Interviewer: What is the target, and where does the binder sit?

Designer: It is a Verrucomicrobiaceae protein containing a co-chaperone DjlA N-terminal domain, and the sequence may cover just one domain. The binder, a nanobody, sits on a mostly helical surface that mixes hydrophobic and acidic residues. All structures and binding outcomes here are computed, with none measured.

Interviewer: The target sequence is: MTDHLASALLAAVSYIERRDVSEEIADEDVRVLEEIFHHLHLCSEAERECIRECARIVATQVTDARHRQSLSAVIENLDP

The starting nanobody, numbered sequentially along its chain, is: EVQLVESGGGLVQAGGSLRLSCVASGITSGNYWRAWYRQPPGNERDWVATIILSHTRYADSVKGRFTVSRDNAKNTLYLQMNSLEPEDTATYYCWDPFREIWGQGTLVTVSS

Predicted complex (target, then binder):
């Protein structure tokens, strides 16, 4: 079962991770990613597991290797 | 138990280079969110650089001279420090923001 909130979050995070931008925008992206992951670490373990499981499912569906690698990095960054 | 261990510090002349390492143990995942901080003698700990997922950000004082990289197969984060200056003298710490864990630090002394 795909959790649509988790899927929406993963789409946003993966987009930020994969885009090519100027150094100034890349610095802002780091701040945004840190804020996102701060909130993810305040989630319950059940909530983080839901996001990890959704990322694994999405990873089987995407064909772009860079996209798949970004999902793997998210999964590992949420490991307990 | 998760631990971070820094190494590679030492005495170096101004203009020189050092590469610091931060090895994480007790984790099965990669080093996808890590930071380097430094504490000059008698001062507070200052942020140096962050790596999160595939992105890096550096303090203005080190941009162009310092580079963060990682080797996930070795669970190791690196800080390559070039064009070192006496004001870079500090104890350098690896920080895991998720687990809120500091390493013990490695001392870097830059002499003129």
């Amino acid at each position: 079962m795909t959790d649509h909130l988790a899927s929406a979050l993963l789409a946003a995070v993966s987009y930020i991770e994969r885009r090519d931008v100027s150094e100034e925008i890349a610095d802002e992206d780091v701040r945004v990613l840190e804020e996102i992951f701060h909130h993810l670490h305040l989630c319950s373990e059940a909530e983080r597991e839901c996001i990890r499981e959704c990322a694994r499912i999405v990873a089987t569906q995407v064909t772009d290797a860079r996209h798949r690698q970004s999902l793997s990095a998210v999964i590992e960054n949420l490991d307990p | 138990e998760v631990q971070l261990v820094e190494s590679g510090g030492g005495l170096v002349q101004a203009g020189g280079s050092l590469r610091l390492s931060c090895v994480a143990s007790g984790i099965t995942s990669g080093n996808y969110w890590r930071a380097w901080y430094r504490q000059p003698p008698g001062n507070e700990r200052d942020w140096v650089a962050t790596i999160i997922l595939s992105h890096t950000r550096y303090a203005d004082s080190v941009k162009g001279r310092f580079t963060v990289s990682r080797d996930n197969a070795k669970n190791t984060l690196y800080l390559q420090m070039n064009s070192l200056e006496p004001e870079d003298t500090a104890t350098y710490y690896c920080w895991d923001p998720f687990r809120e864990i500091w390493g013990q630090g490695t001392l870097v002394t830059v002499s003129s």

With that as the baseline, what does R57M in CDR2 do?

Designer: Binder R57 lies against target D27, V30 and R31, close to the like charge of R31. Methionine is predicted to weaken binding greatly. No reliable pose emerges, so the cause is uncertain, but arginine's charge near target D27 may outweigh any repulsion.

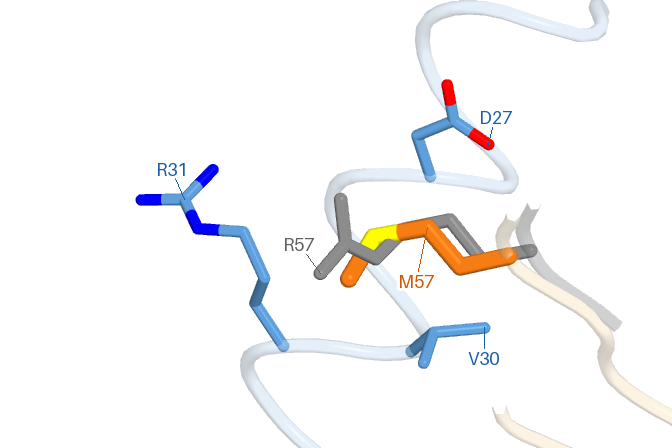
R57M beside target D27, V30 and R31, with the old side chain gray, the new one orange and target residues blue. In every panel, a dashed line is a polar contact in that particular model; a bond that most other predictions lack is treated as absent in the text.

Interviewer: What about S54P in the same loop?

Designer: Binder S54 hydrogen-bonds to the backbone of target E17. The change brings a large predicted loss, and the nanobody cannot be placed with confidence. Proline removes the hydroxyl and may also distort the loop.

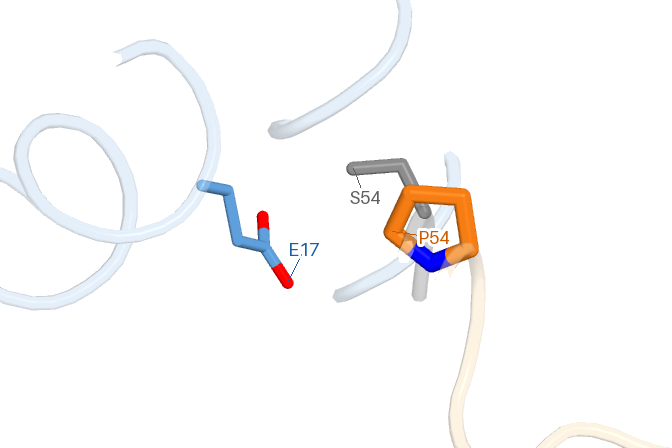
S54P beside target E17.

Interviewer: And its neighbor, with L53I?

Designer: Binder L53 nestles among target E17, L33, F37, A73 and V74. Isoleucine is inferior by the score. It keeps only E17 and F37 of those partners, perhaps because branching next to the backbone fits this hollow poorly.

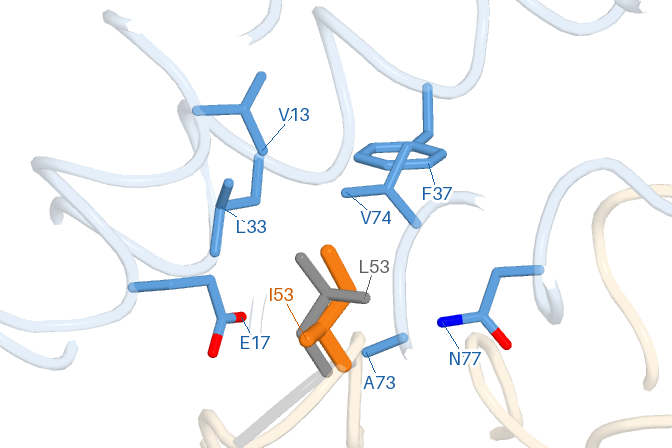
L53I among target E17, L33, F37, A73 and V74.

Interviewer: How does T50N, also in CDR2, fare?

Designer: Binder T50 only grazes target V30 and E34. Asparagine is predicted to weaken binding. It gains a hydrogen bond to E34, but binder Y32, L53 and R99 lose contact with target A73, V74 and D79, respectively. Accommodating it may shift the wider interface.

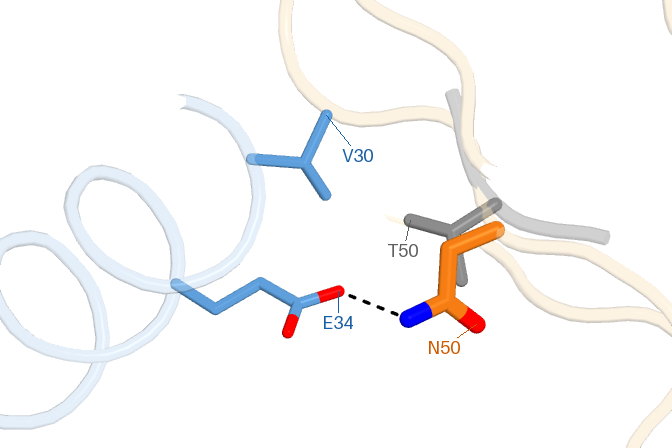
T50N near target V30 and E34.

Interviewer: What happens with L53H?

Designer: The leucine spans the hollow from target E17, L33 and F37 to A73 and V74. Histidine comes out about level with the baseline. It touches target E17 and A73, while binder Y32 gains a hydrogen bond to target E17 and contact with F37. That may offset packing lost here and at binder I52 and H55.

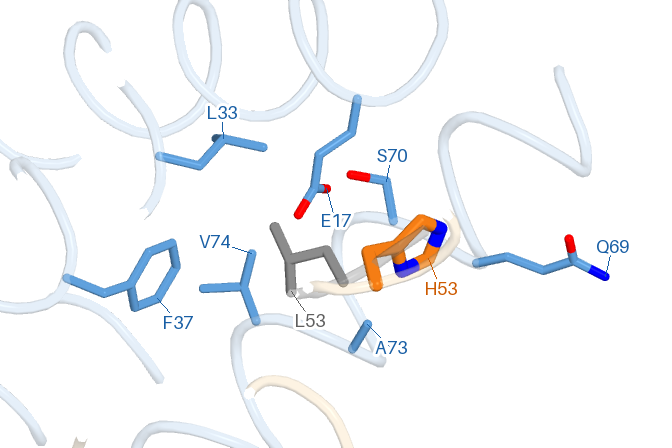
L53H among target E17, L33, F37, A73 and V74.

Interviewer: And H55T, further along CDR2?

Designer: Binder H55 hydrogen-bonds to the backbone of target I16 and rests against E17, V30 and L33. Threonine is far inferior by the score. There is no trustworthy pose to inspect, but it is plausibly too short to reach that backbone.

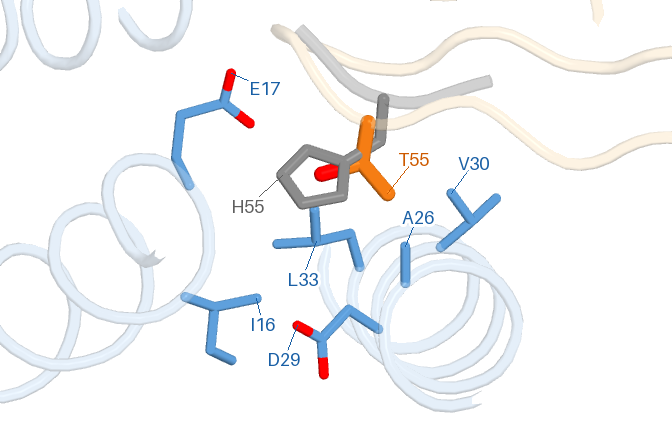
H55T with target I16, E17, V30 and L33.

Interviewer: What does L53W do?

Designer: It replaces the leucine lying against target E17, L33, F37, A73 and V74, and the result is a predicted loss. Tryptophan keeps those partners and adds target V13, but binder H55 loses its packing against target E17 and L33, and binder I52 leaves target E34. The bulky ring may displace its neighbors, at a cost that a new salt bridge from binder R57 to target E34 does not cover.

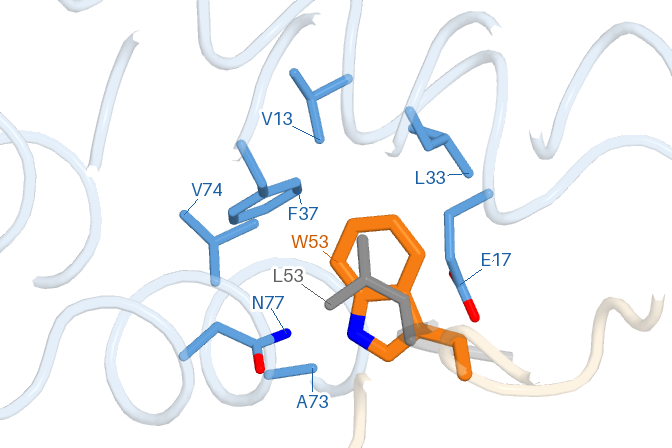
L53W among target V13, E17, L33, F37, A73 and V74.

Interviewer: Over in CDR3, what about F98W?

Designer: Binder F98 touches just target H41. Tryptophan is predicted to strengthen binding, and this variant becomes the baseline. It lies against target F37, L40, H41, R48 and L78, and hydrogen-bonds to the backbone of D79, while its own backbone bonds to H41. Binder W33 also gains a hydrogen bond to target E34. The larger ring probably fills a pocket that phenylalanine leaves open, and it brings an NH donor that phenylalanine lacks.

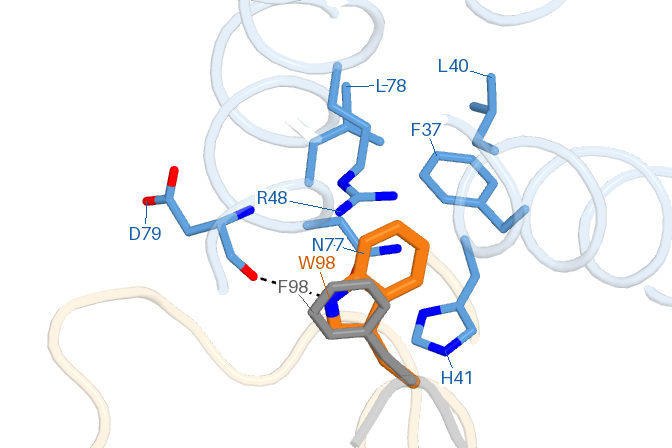
F98W with target F37, L40, H41, R48, L78 and D79.

Interviewer: How does W33I in CDR1 compare?

Designer: Binder W33 leans on target E34 and F37, hydrogen-bonds to E34 and uses its backbone to bond to target N77. Isoleucine gives a large predicted loss. It merely brushes N77, and binder S29 and Y32 lose packing against target E76. The tryptophan probably both grips the target and positions CDR1.

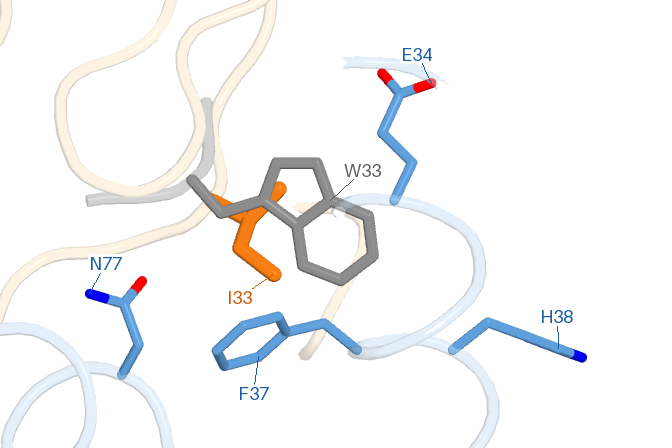
W33I near target E34, F37 and N77.

Interviewer: What comes of H55K?

Designer: The histidine bonds to the backbone of target I16 and contacts E17, V30 and L33. Lysine is far superior by the score, so it joins W98 in the baseline. It hydrogen-bonds to the backbones of target I16 and R19, forms a salt bridge with D29 and runs alongside E17 and L33. Binder S54 adds a hydrogen bond to target E17. The flexible chain seems to deliver a positive charge just where backbone carbonyls and a carboxylate converge.

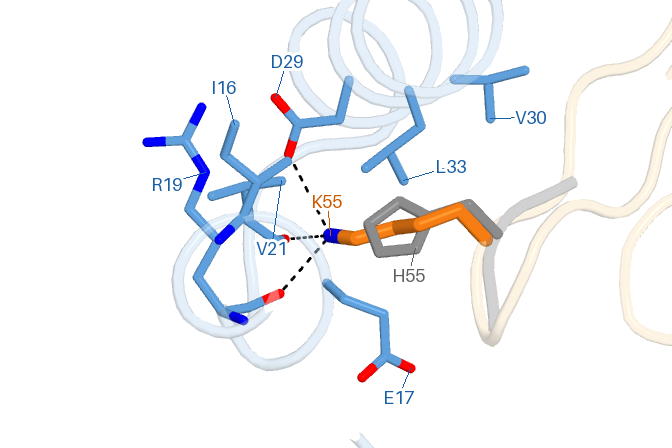
H55K with target I16, E17, R19, D29 and L33.

Interviewer: And T50L?

Designer: Binder T50 now rests on target V30. Leucine is predicted to weaken binding. It meets target E34 instead, while binder K55 loses its bond to target I16 and binder L53 parts from target L33. As with asparagine, a larger residue here may nudge CDR2 out of place.

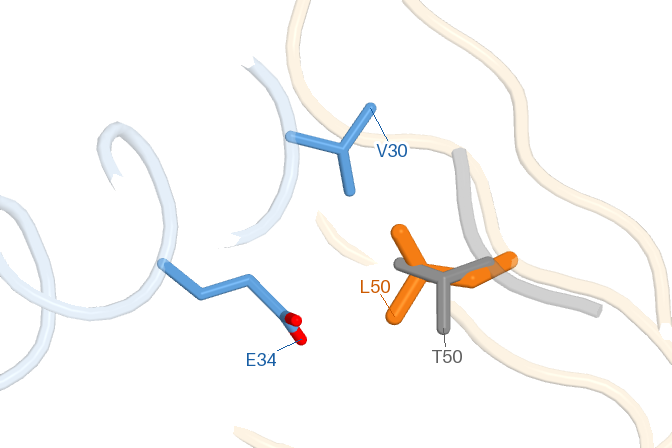
T50L near target V30 and E34.

Interviewer: What about K55W?

Designer: Binder K55 holds the target's I16 and R19 backbones and pairs with D29. Tryptophan produces a large predicted loss. It bonds to the backbone of target E17 and contacts A26, V30 and L33, but a neutral ring apparently cannot replace the charged network.

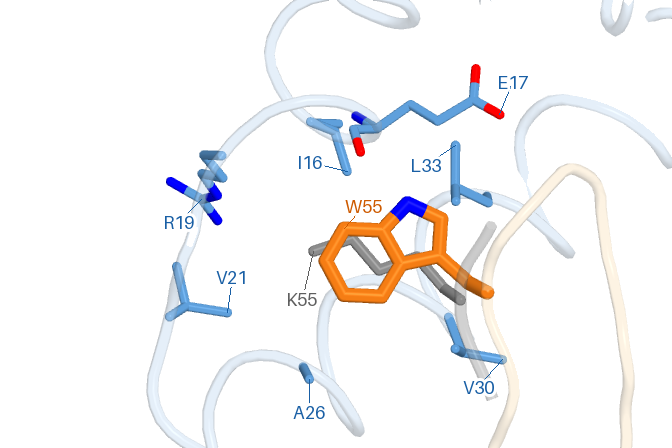
K55W with target I16, E17, R19, A26, V30 and L33.

Interviewer: How does S54K turn out?

Designer: Binder S54 hydrogen-bonds with both the side chain and backbone of target E17. Lysine is inferior by the score. It lies against E17 and still bonds through its own backbone, but the hydroxyl's bonds vanish and no salt bridge replaces them. Serine's close fit probably matters more than an opposite charge nearby.

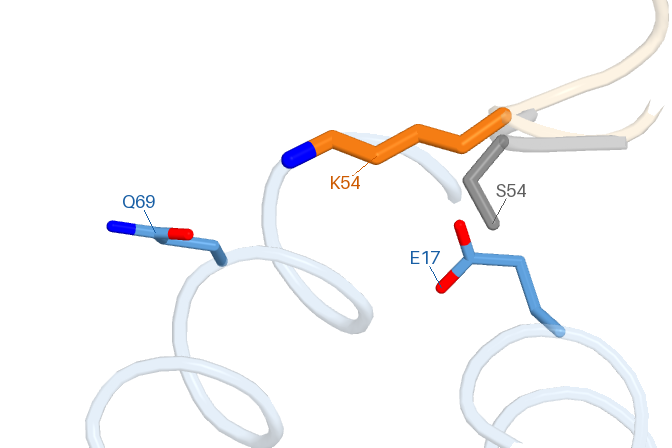
S54K beside target E17 and Q69.

Interviewer: And K55G?

Designer: The lysine reaches target I16, R19 and D29, passing along E17 and L33. Glycine is predicted to weaken binding sharply, and the pose becomes uncertain. Removing the side chain presumably forfeits those interactions and may loosen the loop.

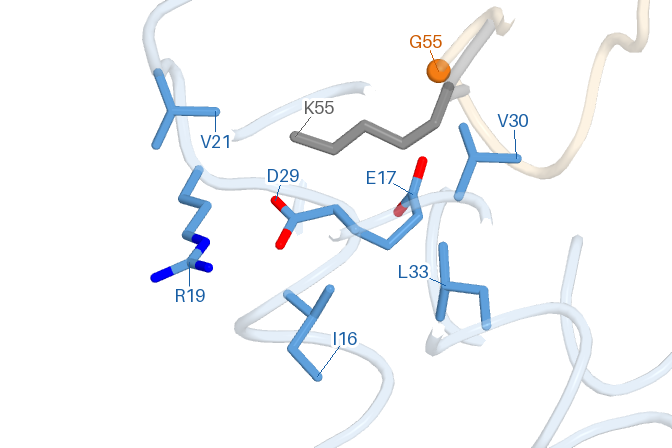
K55G laid onto the baseline's pose, with target I16, E17, R19 and D29.

Interviewer: What does T56A do next door?

Designer: Binder T56 only skims target D27 and V30. Predicted binding is essentially unchanged, and the baseline keeps threonine. Alanine makes the same glancing contact, which suggests that this side chain contributes little.

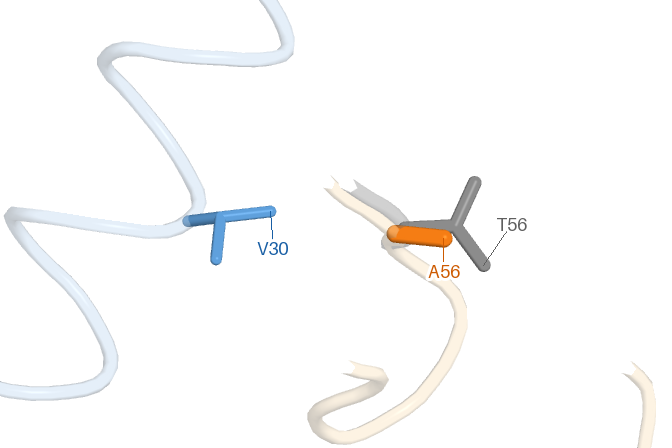
T56A near target V30.

Interviewer: Back in CDR3, what about W98L?

Designer: Binder W98 sits among target F37, L40, H41, R48 and L78 and bonds to the backbone of D79. Leucine brings a predicted loss. Like the original phenylalanine, it touches only H41, probably because it lacks the indole's reach and hydrogen-bond donor.

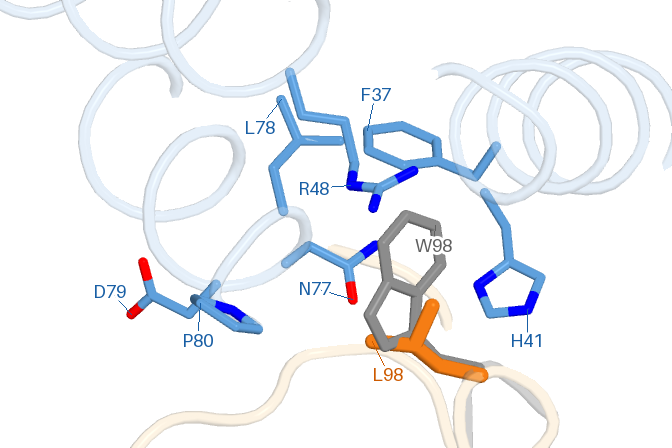
W98L with target F37, H41, R48, L78 and D79.

Interviewer: And W98D?

Designer: This replaces the same tryptophan, wedged between target F37, H41 and L78. Aspartate is far inferior by the score. It touches and hydrogen-bonds to H41 but loses the rest of the pocket, while binder W33 and K55 lose their bonds to target E34 and I16, respectively. A small charged group likely suits this partly hydrophobic pocket poorly, despite new polar contacts elsewhere.

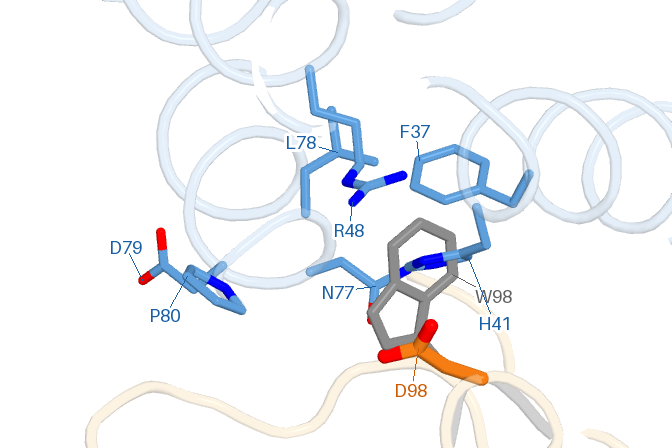
W98D with target F37, H41, R48, L78 and D79.

Interviewer: How does K55Y fare?

Designer: The lysine links the backbones of target I16 and R19 with the carboxylate of D29. Tyrosine gives a large predicted loss. It packs broadly and hydrogen-bonds to D29 and the I16 backbone, yet lacks the salt bridge and the R19 bond. Binder I52 also loses contact with target F37. A well-placed charge seems to be worth more here than extra surface.

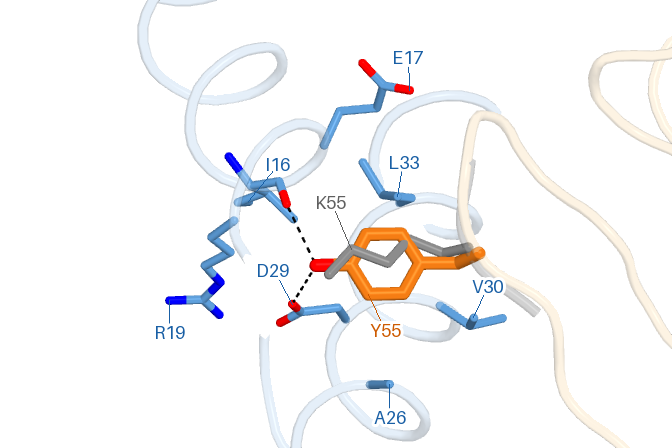
K55Y with target I16, E17, R19, D29 and L33.

Interviewer: What happens with S29R in CDR1?

Designer: Binder S29 touches target E76 and D79 and hydrogen-bonds to D79. Arginine is about even with the baseline by the score, so serine stays. Salt bridges form to both acids, and the contacts alone do not explain the absence of a gain. Competition from water and the cost of fixing a flexible side chain may cancel the benefit.

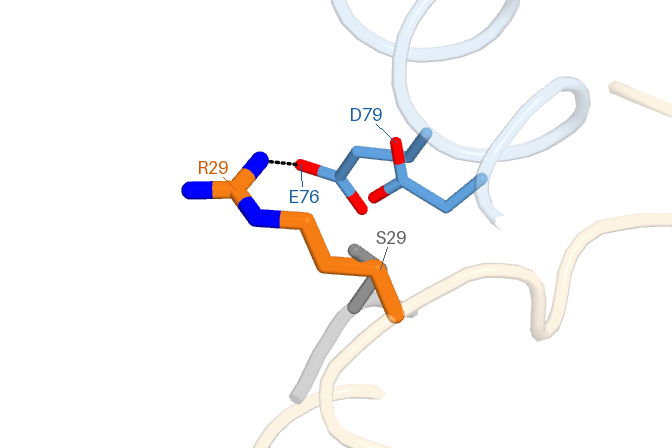
S29R beside target E76 and D79.

Interviewer: Which design is best overall?

Designer: H55K+F98W, which is far superior to the start by the score and has a confidently predicted interface. Its sequence is: EVQLVESGGGLVQAGGSLRLSCVASGITSGNYWRAWYRQPPGNERDWVATIILSKTRYADSVKGRFTVSRDNAKNTLYLQMNSLEPEDTATYYCWDPWREIWGQGTLVTVSS

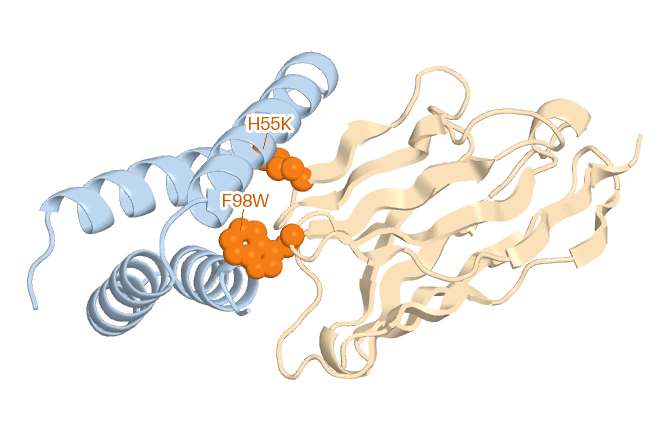
The whole final complex, with the target pale blue, the binder pale orange and the H55K+F98W side chains as orange spheres.

Interviewer: What does this target want from a binder?

Designer: The predictions favor lysine at binder position 55, reaching target D29 and the I16 and R19 backbones, and tryptophan at binder position 98, filling the pocket by target F37, L40, H41 and L78. Between them, they favor keeping binder W33 against target E34 and F37, a small hydrogen-bonding serine at 54 facing target E17, and a medium-sized residue at 53, where leucine and histidine fare alike. Binder T50 and R57 are also preferred to the replacements tried, while positions 29 and 56 tolerate theirs.

They disfavor short or large aromatic residues at binder position 55, smaller ones at 33 or 98, extra bulk at 50, isoleucine or tryptophan at 53, and proline or lysine at 54. An added hydrogen bond or salt bridge is no guarantee of a predicted gain: the changes carried forward add contacts while leaving the surrounding interface largely intact.